# A minibinder against ribosomal protein eS4

The target is small ribosomal subunit protein eS4 from Arthropoda, or possibly one domain of it.

Target sequence: MQRLIKVDGEVRTDSNYPAGFMDVITIDNTGEYFRLVYNVKGCFAIHRITAEYKLCKVRRVQVGPKGIPFITTHDGRTIRYPDPLVKVNDTIQLDIATNKIMDFIKFDSGNLWMIIGGCNLGRVGTTINRERYPGSFDIAHVKDALGHLFATRLNNVFIIGKGSKAYISLPRDKGC

Starting binder: SDDDDEELEEILRELRQIAIYFLRKAKKSSNKREKRHNYEMYKVYLEIYFYFLKKLKERKANQ

Folding the sequences together gives this model.
């Protein structure tokens, strides 16, 4: 199999060739990069980008053997020695080539988010009201950029920018 | 032929193979979520394919 196409900087040899939200498809020979995102209808779309980085949502912050701190991201990565201020649900900006954290964004109201699951998939906004209910679910009440109020599970809220400044191109009204 | 043209043709061949792989997998899928995912991936790689096909056509038009 030819090795011209990479996903997140790695040649995929599996016949499935899996990809998910935020992944970067790279064409080494041309130096061209494509980010997999959602459009406003909740379908996959690609955006051409100039720098090989991705955003990753922090799923866990743990301490491993010998007391080494590490985080686990939404796409299954582990990254050692994160900034101590990085917490669960925060977003990191990952340099794919070096596997190093370039920046991070706190999971706070006022920061730009995208919904990555459920019936509101692909919506963006900045307003978050976080509630805990008895049981196993965290619910966030959010207001999107168009002023629509809805509830979603916390796991569906992916921070994509500081304040109103996006770290990725925003969803478009095409695709599907 | 130009070495750059040969590279673009090789890229197009690989992208087409990946797109066809996802299309075949979608046709075989019995799970609606898996079927939709595979069709979406087919469309993604097909879009990238047409991006590079346009580049090759533009290069040949300038020769």
């Amino acid at each position: 199999m030819q090795r011209l196409i990479k996903v997140d900087g790695e040649v995929r040899t599996d016949s499935n060739y899996p990809a998910g939200f935020m992944d970067v498809i790279t064409i080494d020979n041309t130096g061209e990069y494509f980010r997999l995102v959602y459009n406003v209808k909740g379908c996959f779309a690609i955006h051409r980008i100039t720098a090989e980085y991705k955003l990753c949502k922090v799923r866990r912050v743990q301490v491993g053997p010998k007391g080494i701190p590490f985080i686990t991201t939404h796409d299954g990565r582990t990254i050692r020695y994160p900034d101590p201020l990085v917490k669960v649900n925060d977003t990191i900006q990952l340099d794919i080539a070096t596997n190093k954290i370039m920046d991070f964004i706190k999971f706070d109201s006022g920061n730009l988010w995208m919904i990555i699951g459920g019936c509101n998939l692909g919506r963006v906004g900045t307003t978050i009201n976080r509630e805990r209910y008895p049981g196993s679910f965290d619910i966030a009440h959010v207001k999107d950029a168009l002023g629509h109020l809805f509830a979603t599970r916390l796991n569906n809220v992916f921070i994509i920018g500081k304040g109103s400044k996006a770290y990725i191109s925003l969803p478009r009204d095409k695709g599907c | 032929s130009d070495d750059d043209d040969e590279e673009l043709e090789e890229i197009l061949r690989e992208l087409r193979q990946i797109a066809i792989y996802f299309l075949r997998k979608a046709k075989k899928s019995s799970n609606k979520r898996e079927k939709r995912h595979n069709y979406e991936m087919y469309k993604v790689y097909l879009e990238i394919y047409f991006y590079f096909l346009k580049k090759l056509k533009e290069r040949k038009a300038n020769q």

Every structure and every effect on binding described here comes from computation, not from experiment.

## The two helices and their footprint

The first trial applies p.Glu10Val + p.Tyr21Asn + p.Glu47Leu + p.Ile48Trp to the starting binder. On helix 1, Glu10 touches target Leu4, and Tyr21 lies against target Ser15 and Asn16. On helix 2, Glu47 meets target Ile46, while Ile48 sits among target Ile25, Phe34 and Ile46. The set is predicted to be strongly deleterious. No reliable binding mode emerges, so crowding by tryptophan in that hydrophobic patch is only a guess.

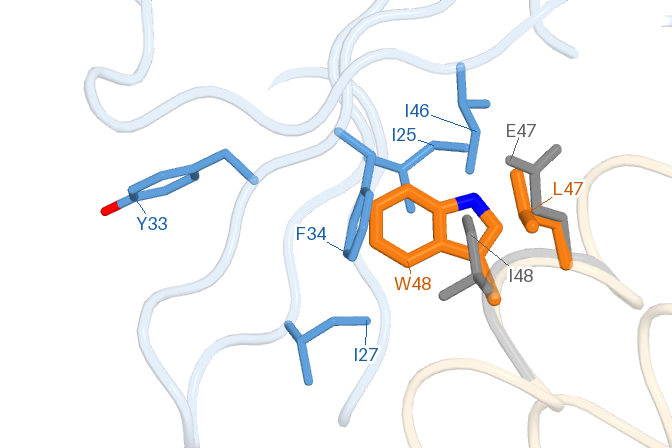
Binder p.Ile48Trp + p.Glu47Leu is overlaid on the earlier pose, with old side chains gray, new ones orange and target residues, including Ile25, Phe34 and Ile46, blue. Throughout, dashed lines are the polar contacts of just the one model drawn; a bond that most other predictions lack is treated as absent in the text.

Next comes p.Tyr21Trp + p.Tyr45Ile + p.Tyr51Trp. Binder Tyr21 hydrogen-bonds to the target's Asn16 backbone, Tyr45 covers target Ile25, and Tyr51 hydrogen-bonds to target Glu32. This variant is expected to be a much weaker binder. Trp51 keeps its packing but loses the hydrogen bond, while Trp21 and Ile45 only graze the target. Poorer fit at several sites probably adds up.

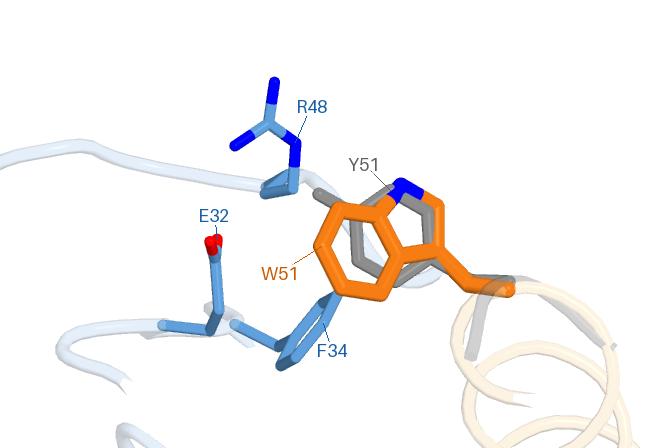
Binder p.Tyr51Trp is shown with target Glu32, Phe34 and Arg48.

## Around target Leu4, Ile5 and Ile27

In p.Glu14Arg + p.Glu40Leu + p.Phe52Ile, the outgoing glutamates hydrogen-bond to the target backbone, Glu14 at Leu4 and Glu40 at Phe44. Binder Phe52 rests on target Ile27, Thr30, Glu32 and Phe34. The substitutions are expected to reduce affinity. The backbone bonds vanish and Ile52 makes no lasting contact. Neither arginine nor leucine has a side chain that can accept a bond from a backbone NH, which may explain the loss.

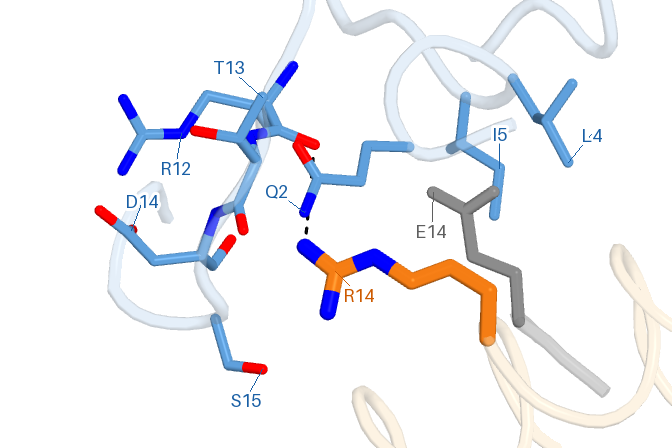
Binder p.Glu14Arg appears near target Leu4, Ile5 and Arg12.

The trial p.Glu10Phe + p.His37Phe + p.Phe52Trp replaces residues touching target Leu4, Phe44 and the Ile27 patch, respectively. It is predicted to be highly deleterious. All the new rings find target surface, although Trp52 misses target Phe34 and binder Glu14 stops packing against target Leu4. These modest changes do not readily explain so large an effect.

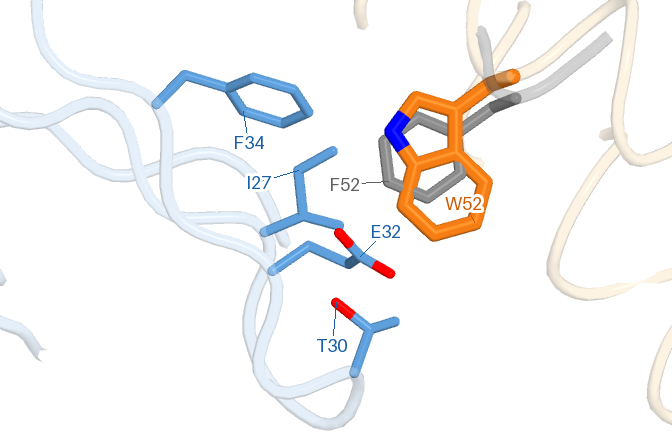
Binder p.Phe52Trp is drawn with target Ile27, Thr30, Glu32 and Phe34.

With p.Ile11Gln + p.Glu14Val + p.Tyr21Asn + p.Lys55His, the binder exchanges its backbone-bonding Glu14 and Tyr21, the Ile11 that touches target Leu4 and Ile27, and the Lys55 that forms a salt bridge with target Glu32. A far weaker binder is expected. Gln11 keeps the same neighbors, but Val14 and Asn21 hardly reach the target and His55 disengages. Losing these polar links together is the likely cost.

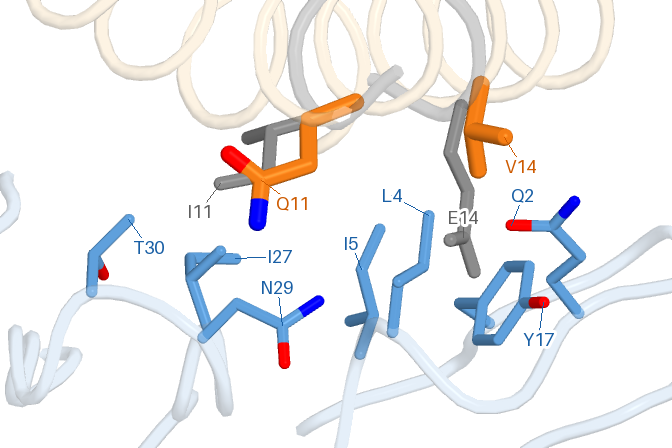
Binder p.Glu14Val + p.Ile11Gln is shown beside target Leu4, Ile5 and Ile27.

## The target's Tyr17 loop and nearby strands

Of the binder residues changed in p.Arg16Met + p.Gln17Glu + p.Phe22Tyr + p.Lys25Arg, only Phe22 has a steady partner, target Tyr17. The combination is predicted to be neutral and is not kept. Tyr22 hydrogen-bonds to the target's Tyr17 backbone, while the others make little or no contact. The new bond may merely replace one to water.

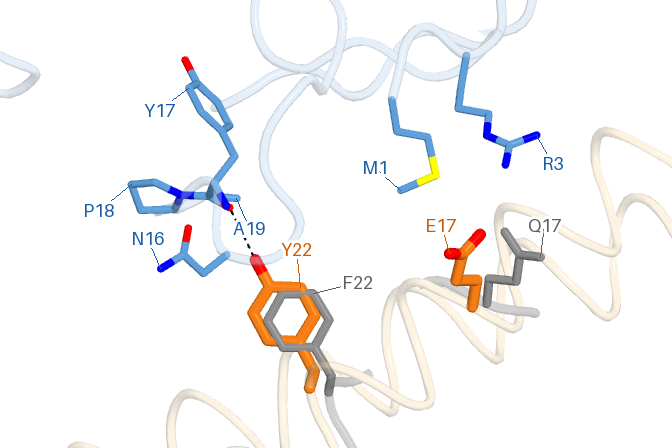
Binder p.Phe22Tyr + p.Gln17Glu appears with target Arg3, Tyr17 and Pro18.

Next, p.Leu15Lys + p.Ile18Lys + p.Glu47Arg alters Leu15 and Ile18, which share target Ile5, and Glu47, which lies on target Ile46. Binder Ile18 also touches target Tyr17. This is expected to reduce affinity sharply. The binder cannot be placed reliably, plausibly because burying lysine charges against a hydrophobic surface is costly.

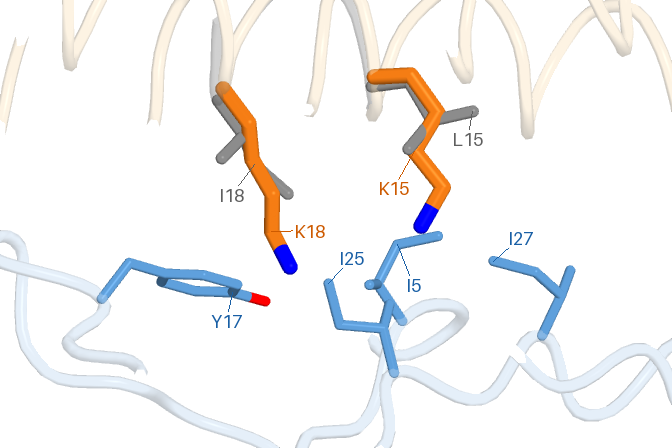
Binder p.Ile18Lys + p.Leu15Lys is overlaid on the earlier pose near target Ile5, Tyr17, Ile25 and Ile27.

The following trial is p.Ile11Leu + p.Phe22Met + p.Val44Ala + p.Phe52Glu. Binder Ile11 and Phe52 share target Ile27, Phe22 meets target Tyr17, and Val44 touches target Leu36 and Ile46. The net effect is predicted to be neutral, leaving the starting binder as the best design so far. Leu11 adds target Ile5 and Met22 adds target Pro18, whereas Ala44 loses target Leu36 and Glu52 approaches the like-charged target Glu32. Gains and losses may cancel.

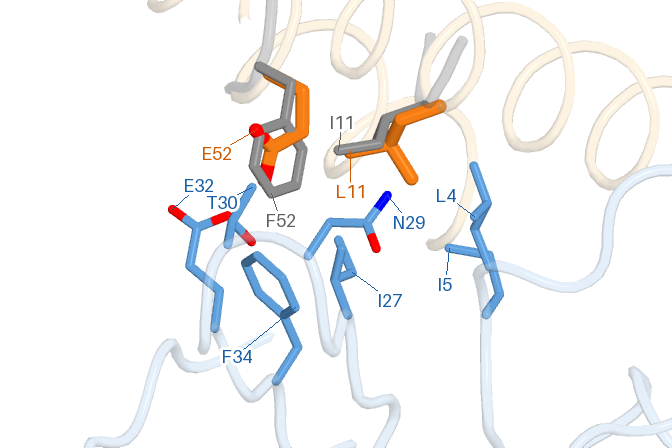
Binder p.Ile11Leu + p.Phe52Glu is drawn with target Leu4, Ile5, Ile27 and Glu32.

In p.Asp4Glu + p.Glu10Ala + p.Phe22Tyr + p.Val44Ile, binder Asp4 has no stable partner, Glu10 touches target Leu4, Phe22 meets target Tyr17, and Val44 rests on target Leu36 and Ile46. The set is expected to enhance affinity, and all four substitutions are carried forward. Ile44 keeps the valine's partners and adds target Phe44 and Ala45. Tyr22 again bonds to the target backbone, while Glu4 and Ala10 make little or no contact. Since Tyr22 also appeared in a neutral trial, fuller packing by Ile44 is the more appealing explanation, though nothing isolates it.

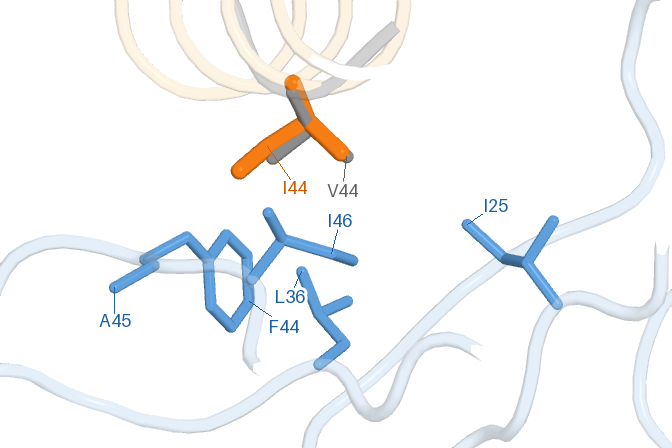
Binder p.Val44Ile is shown against target Leu36, Phe44, Ala45 and Ile46.

## The target's Glu32, Phe34 and Arg48 patch

On this new background comes p.Glu7Tyr + p.Tyr21Thr + p.Tyr51Val. Binder Glu7 brushes the target's Asp28 loop, Tyr21 bonds to target Ser15 and Asn16, and Tyr51 spans target Glu32, Phe34 and Arg48. The variant is expected to be a weaker binder. Tyr7 gains target Leu4 and a bond to the target's Asp28 backbone, but Thr21 lets go and Val51 only skims target Arg48. The smaller side chains probably lack the reach.

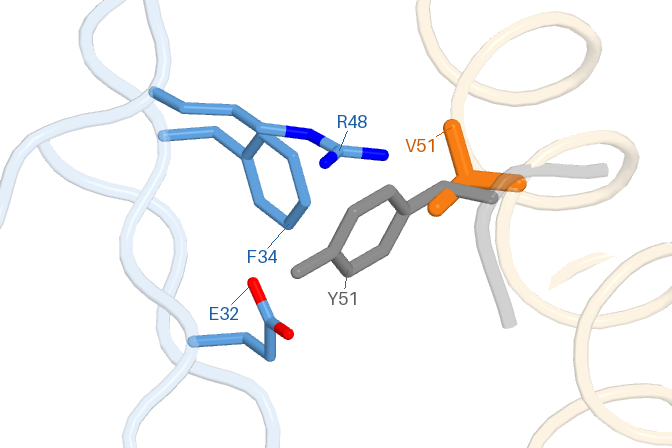
Binder p.Tyr51Val appears beside target Glu32, Phe34 and Arg48.

The trial p.His37Asn + p.Ile48Leu + p.Tyr51Arg changes that same Tyr51, along with His37 on target Phe44 and Ile48 among target Ile25, Phe34 and Ile46. It is predicted to be deleterious. Leu48 retains its partners, but Asn37 loses contact and Arg51 touches only target Ile46. Lost ring packing could be responsible, as could a positive charge near target Arg48.

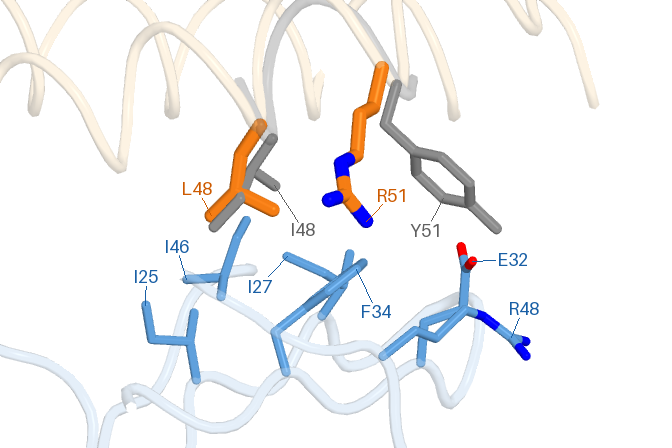
Binder p.Ile48Leu + p.Tyr51Arg is drawn with target Ile25, Phe34, Ile46 and Arg48.

## The target's Ile5 strand and its neighbors

Next is p.Glu14Lys + p.Gln17Ile + p.Ile18Leu + p.Phe52Gln. Binder Glu14 now bonds to the backbone of target Leu4 and Ile5, Gln17 grazes target Met1, Ile18 touches target Ile5 and Arg12, and Phe52 covers target Ile27, Glu32 and Phe34. The changes are expected to reduce affinity greatly. Gln52 gains a hydrogen bond to target Glu32, but Lys14 loses the backbone bonds and Leu18 scarcely meets target Ile5, suggesting a loosened helix 1.

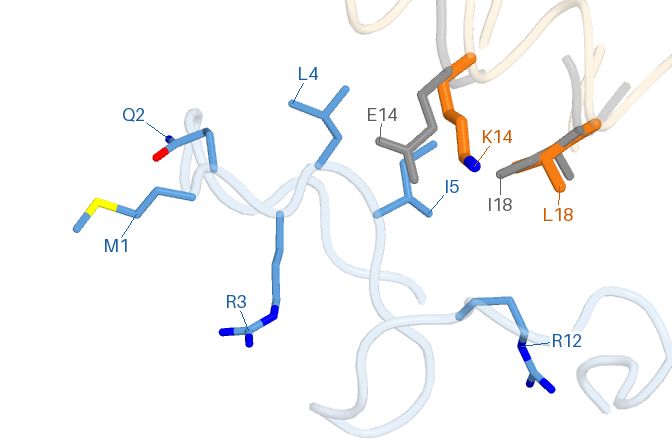
Binder p.Glu14Lys + p.Ile18Leu is shown with target Leu4, Ile5 and Arg12.

In p.Glu14Leu + p.Leu15Pro + p.Ile18Leu + p.Lys43Trp, the outgoing helix 1 residues all touch target Ile5, while Lys43 brushes target Cys176. The result is predicted to be severely deleterious, with no dependable model of the complex. Proline may disrupt the helix, and leucine cannot reproduce the hydrogen bonding of binder Glu14.

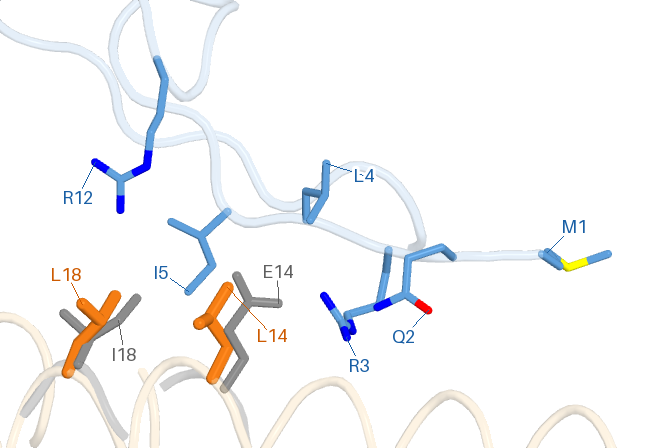
Binder p.Glu14Leu + p.Ile18Leu appears near target Arg3, Leu4, Ile5 and Arg12.

The set p.Ala10Asn + p.His37Lys + p.Tyr45Lys replaces a light contact with target Gln2 and Leu4, and rings lying on target Phe44 and Ile25. It is expected to give a much weaker binder. Its placement is too uncertain to read contacts from, but lysines are probably poor partners for those nonpolar side chains.

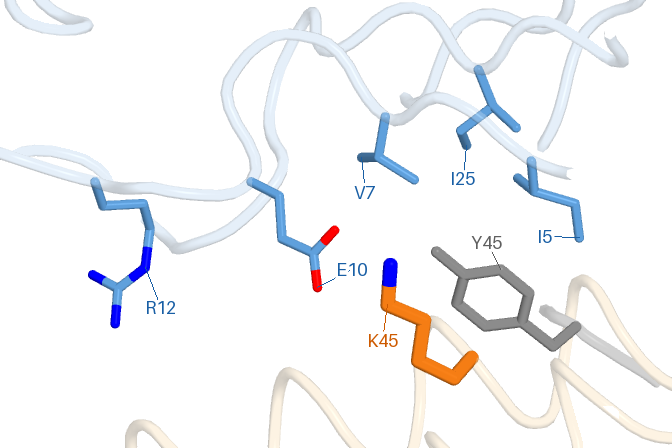
Binder p.Tyr45Lys is drawn near target Ile5, Val7 and Ile25.

Then comes p.Ile11Tyr + p.Glu14Leu + p.Glu47Phe + p.Lys55Arg, whose outgoing residues engage the target at Ile27, the Leu4 and Ile5 backbone, Ile46 and Glu32, respectively. This is expected to reduce affinity substantially, and no convincing complex forms in the model. The loss of binder Glu14 is again a suspect, although the added bulk could also interfere.

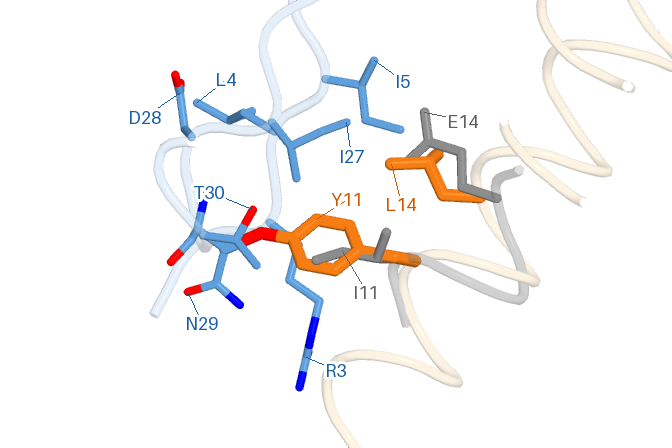
Binder p.Ile11Tyr + p.Glu14Leu is shown with target Leu4, Ile5 and Ile27.

## Along the target's Cys43 to Arg48 strand

In p.Gln17Glu + p.Lys43Tyr + p.Tyr51Asp, binder Gln17 and Lys43 only skim target Met1 and Cys176, whereas Tyr51 lies across target Glu32, Phe34 and Arg48. The trial is predicted to be neutral, so the best design so far stands. Glu17 and Tyr43 find no stable partners. Asp51 forms a salt bridge with target Arg48, which may offset the lost ring and repulsion from target Glu32.

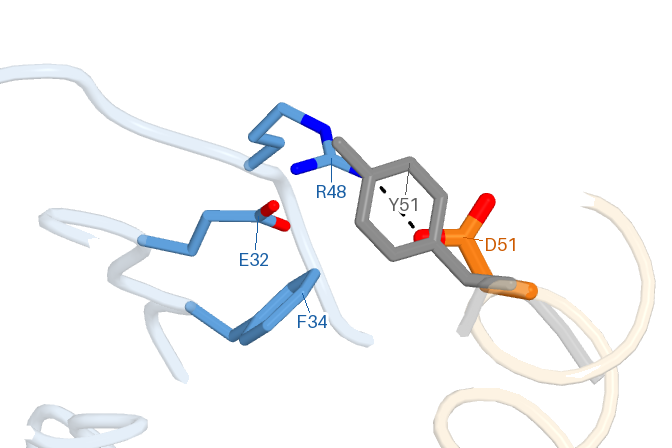
Binder p.Tyr51Asp appears with target Glu32, Phe34 and Arg48.

For p.Gln17Glu + p.His37Tyr + p.Tyr39Arg, the main existing contact is binder His37 on target Phe44; Gln17 grazes target Met1 and Tyr39 has no regular partner. The combination is predicted to be beneficial, and all three substitutions are kept. Tyr37 stays on target Phe44 and adds a hydrogen bond to the target's Ala19 backbone, while Glu17 and Arg39 make no steady contact. The tyrosine hydroxyl, absent from the phenylalanine tried earlier, is a plausible cause, but it is never tested alone.

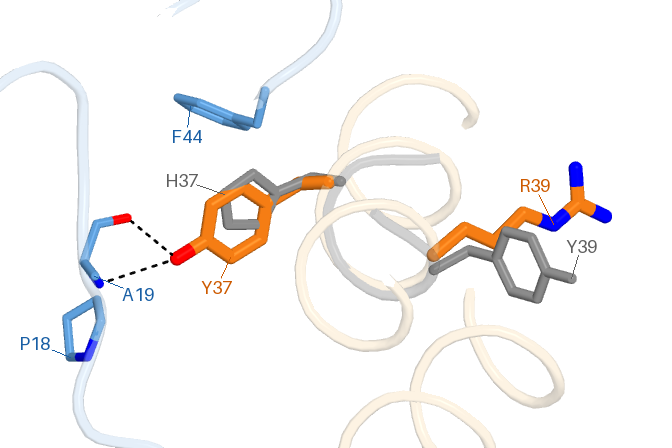
Binder p.His37Tyr + p.Tyr39Arg is drawn with target Pro18, Ala19 and Phe44.

That design then receives p.Leu15Phe + p.Tyr21Phe + p.Lys25Met + p.Glu40Gln. Binder Leu15 touches target Ile5, Tyr21 and Lys25 hydrogen-bond to target Asn16, and Glu40 bonds to the target's Phe44 backbone. Affinity is expected to stay about the same, and the set is not adopted. Gln40 preserves the backbone bond, as an amide can. Phe15 adds target Ile25 and Ile27, perhaps balancing the lost bonds to target Asn16.

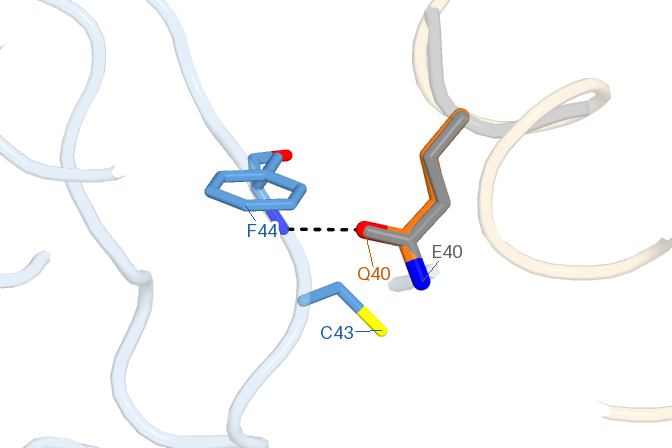
Binder p.Glu40Gln is shown beside target Cys43 and Phe44.

## The whole interface

The overall best design carries p.Asp4Glu + p.Glu10Ala + p.Gln17Glu + p.Phe22Tyr + p.His37Tyr + p.Tyr39Arg + p.Val44Ile. It is expected to be a much stronger binder than the start, and its interface is modelled with confidence, although binder Tyr22 no longer makes a steady contact.

Its sequence is: SDDEDEELEAILRELREIAIYYLRKAKKSSNKREKRYNREMYKIYLEIYFYFLKKLKERKANQ

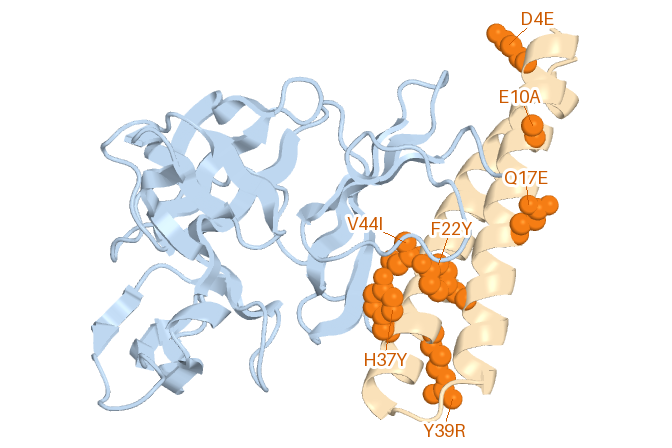
The whole complex shows the target in pale blue, the binder in pale orange and side chains that differ from the start as orange spheres.

The predictions favor a hydrophobic binder face bordered by hydrogen bonds, often to the target's backbone. Because substitutions always come in groups, each positional preference is an inference. On helix 1, nonpolar residues at 11, 15 and 18 cover target Leu4, Ile5 and Ile27. Glutamate suits binder position 14, where every replacement belongs to a set predicted to be deleterious. Binder position 21 favors tyrosine, or tolerates phenylalanine, against target Ser15 and Asn16.

On helix 2, the favored core is Met41, Ile44, Tyr45 and Ile48, lying over target Ile25, Phe34, Leu36, Phe44 and Ile46. Beside it, the predictions favor tyrosine at binder position 37 and a hydrogen-bond acceptor at 40. Binder Tyr51, Phe52 and Lys55 engage the region around target Glu32, although neutral sets show that either ring can give way to an acidic residue in the company of other changes.

The changes to avoid, by these predictions, are lysine on the hydrophobic face, proline within helix 1, small residues at binder position 21 and removal of binder Glu14. Extra bulk is no shortcut either, since every set that introduces tryptophan is expected to bind far more weakly.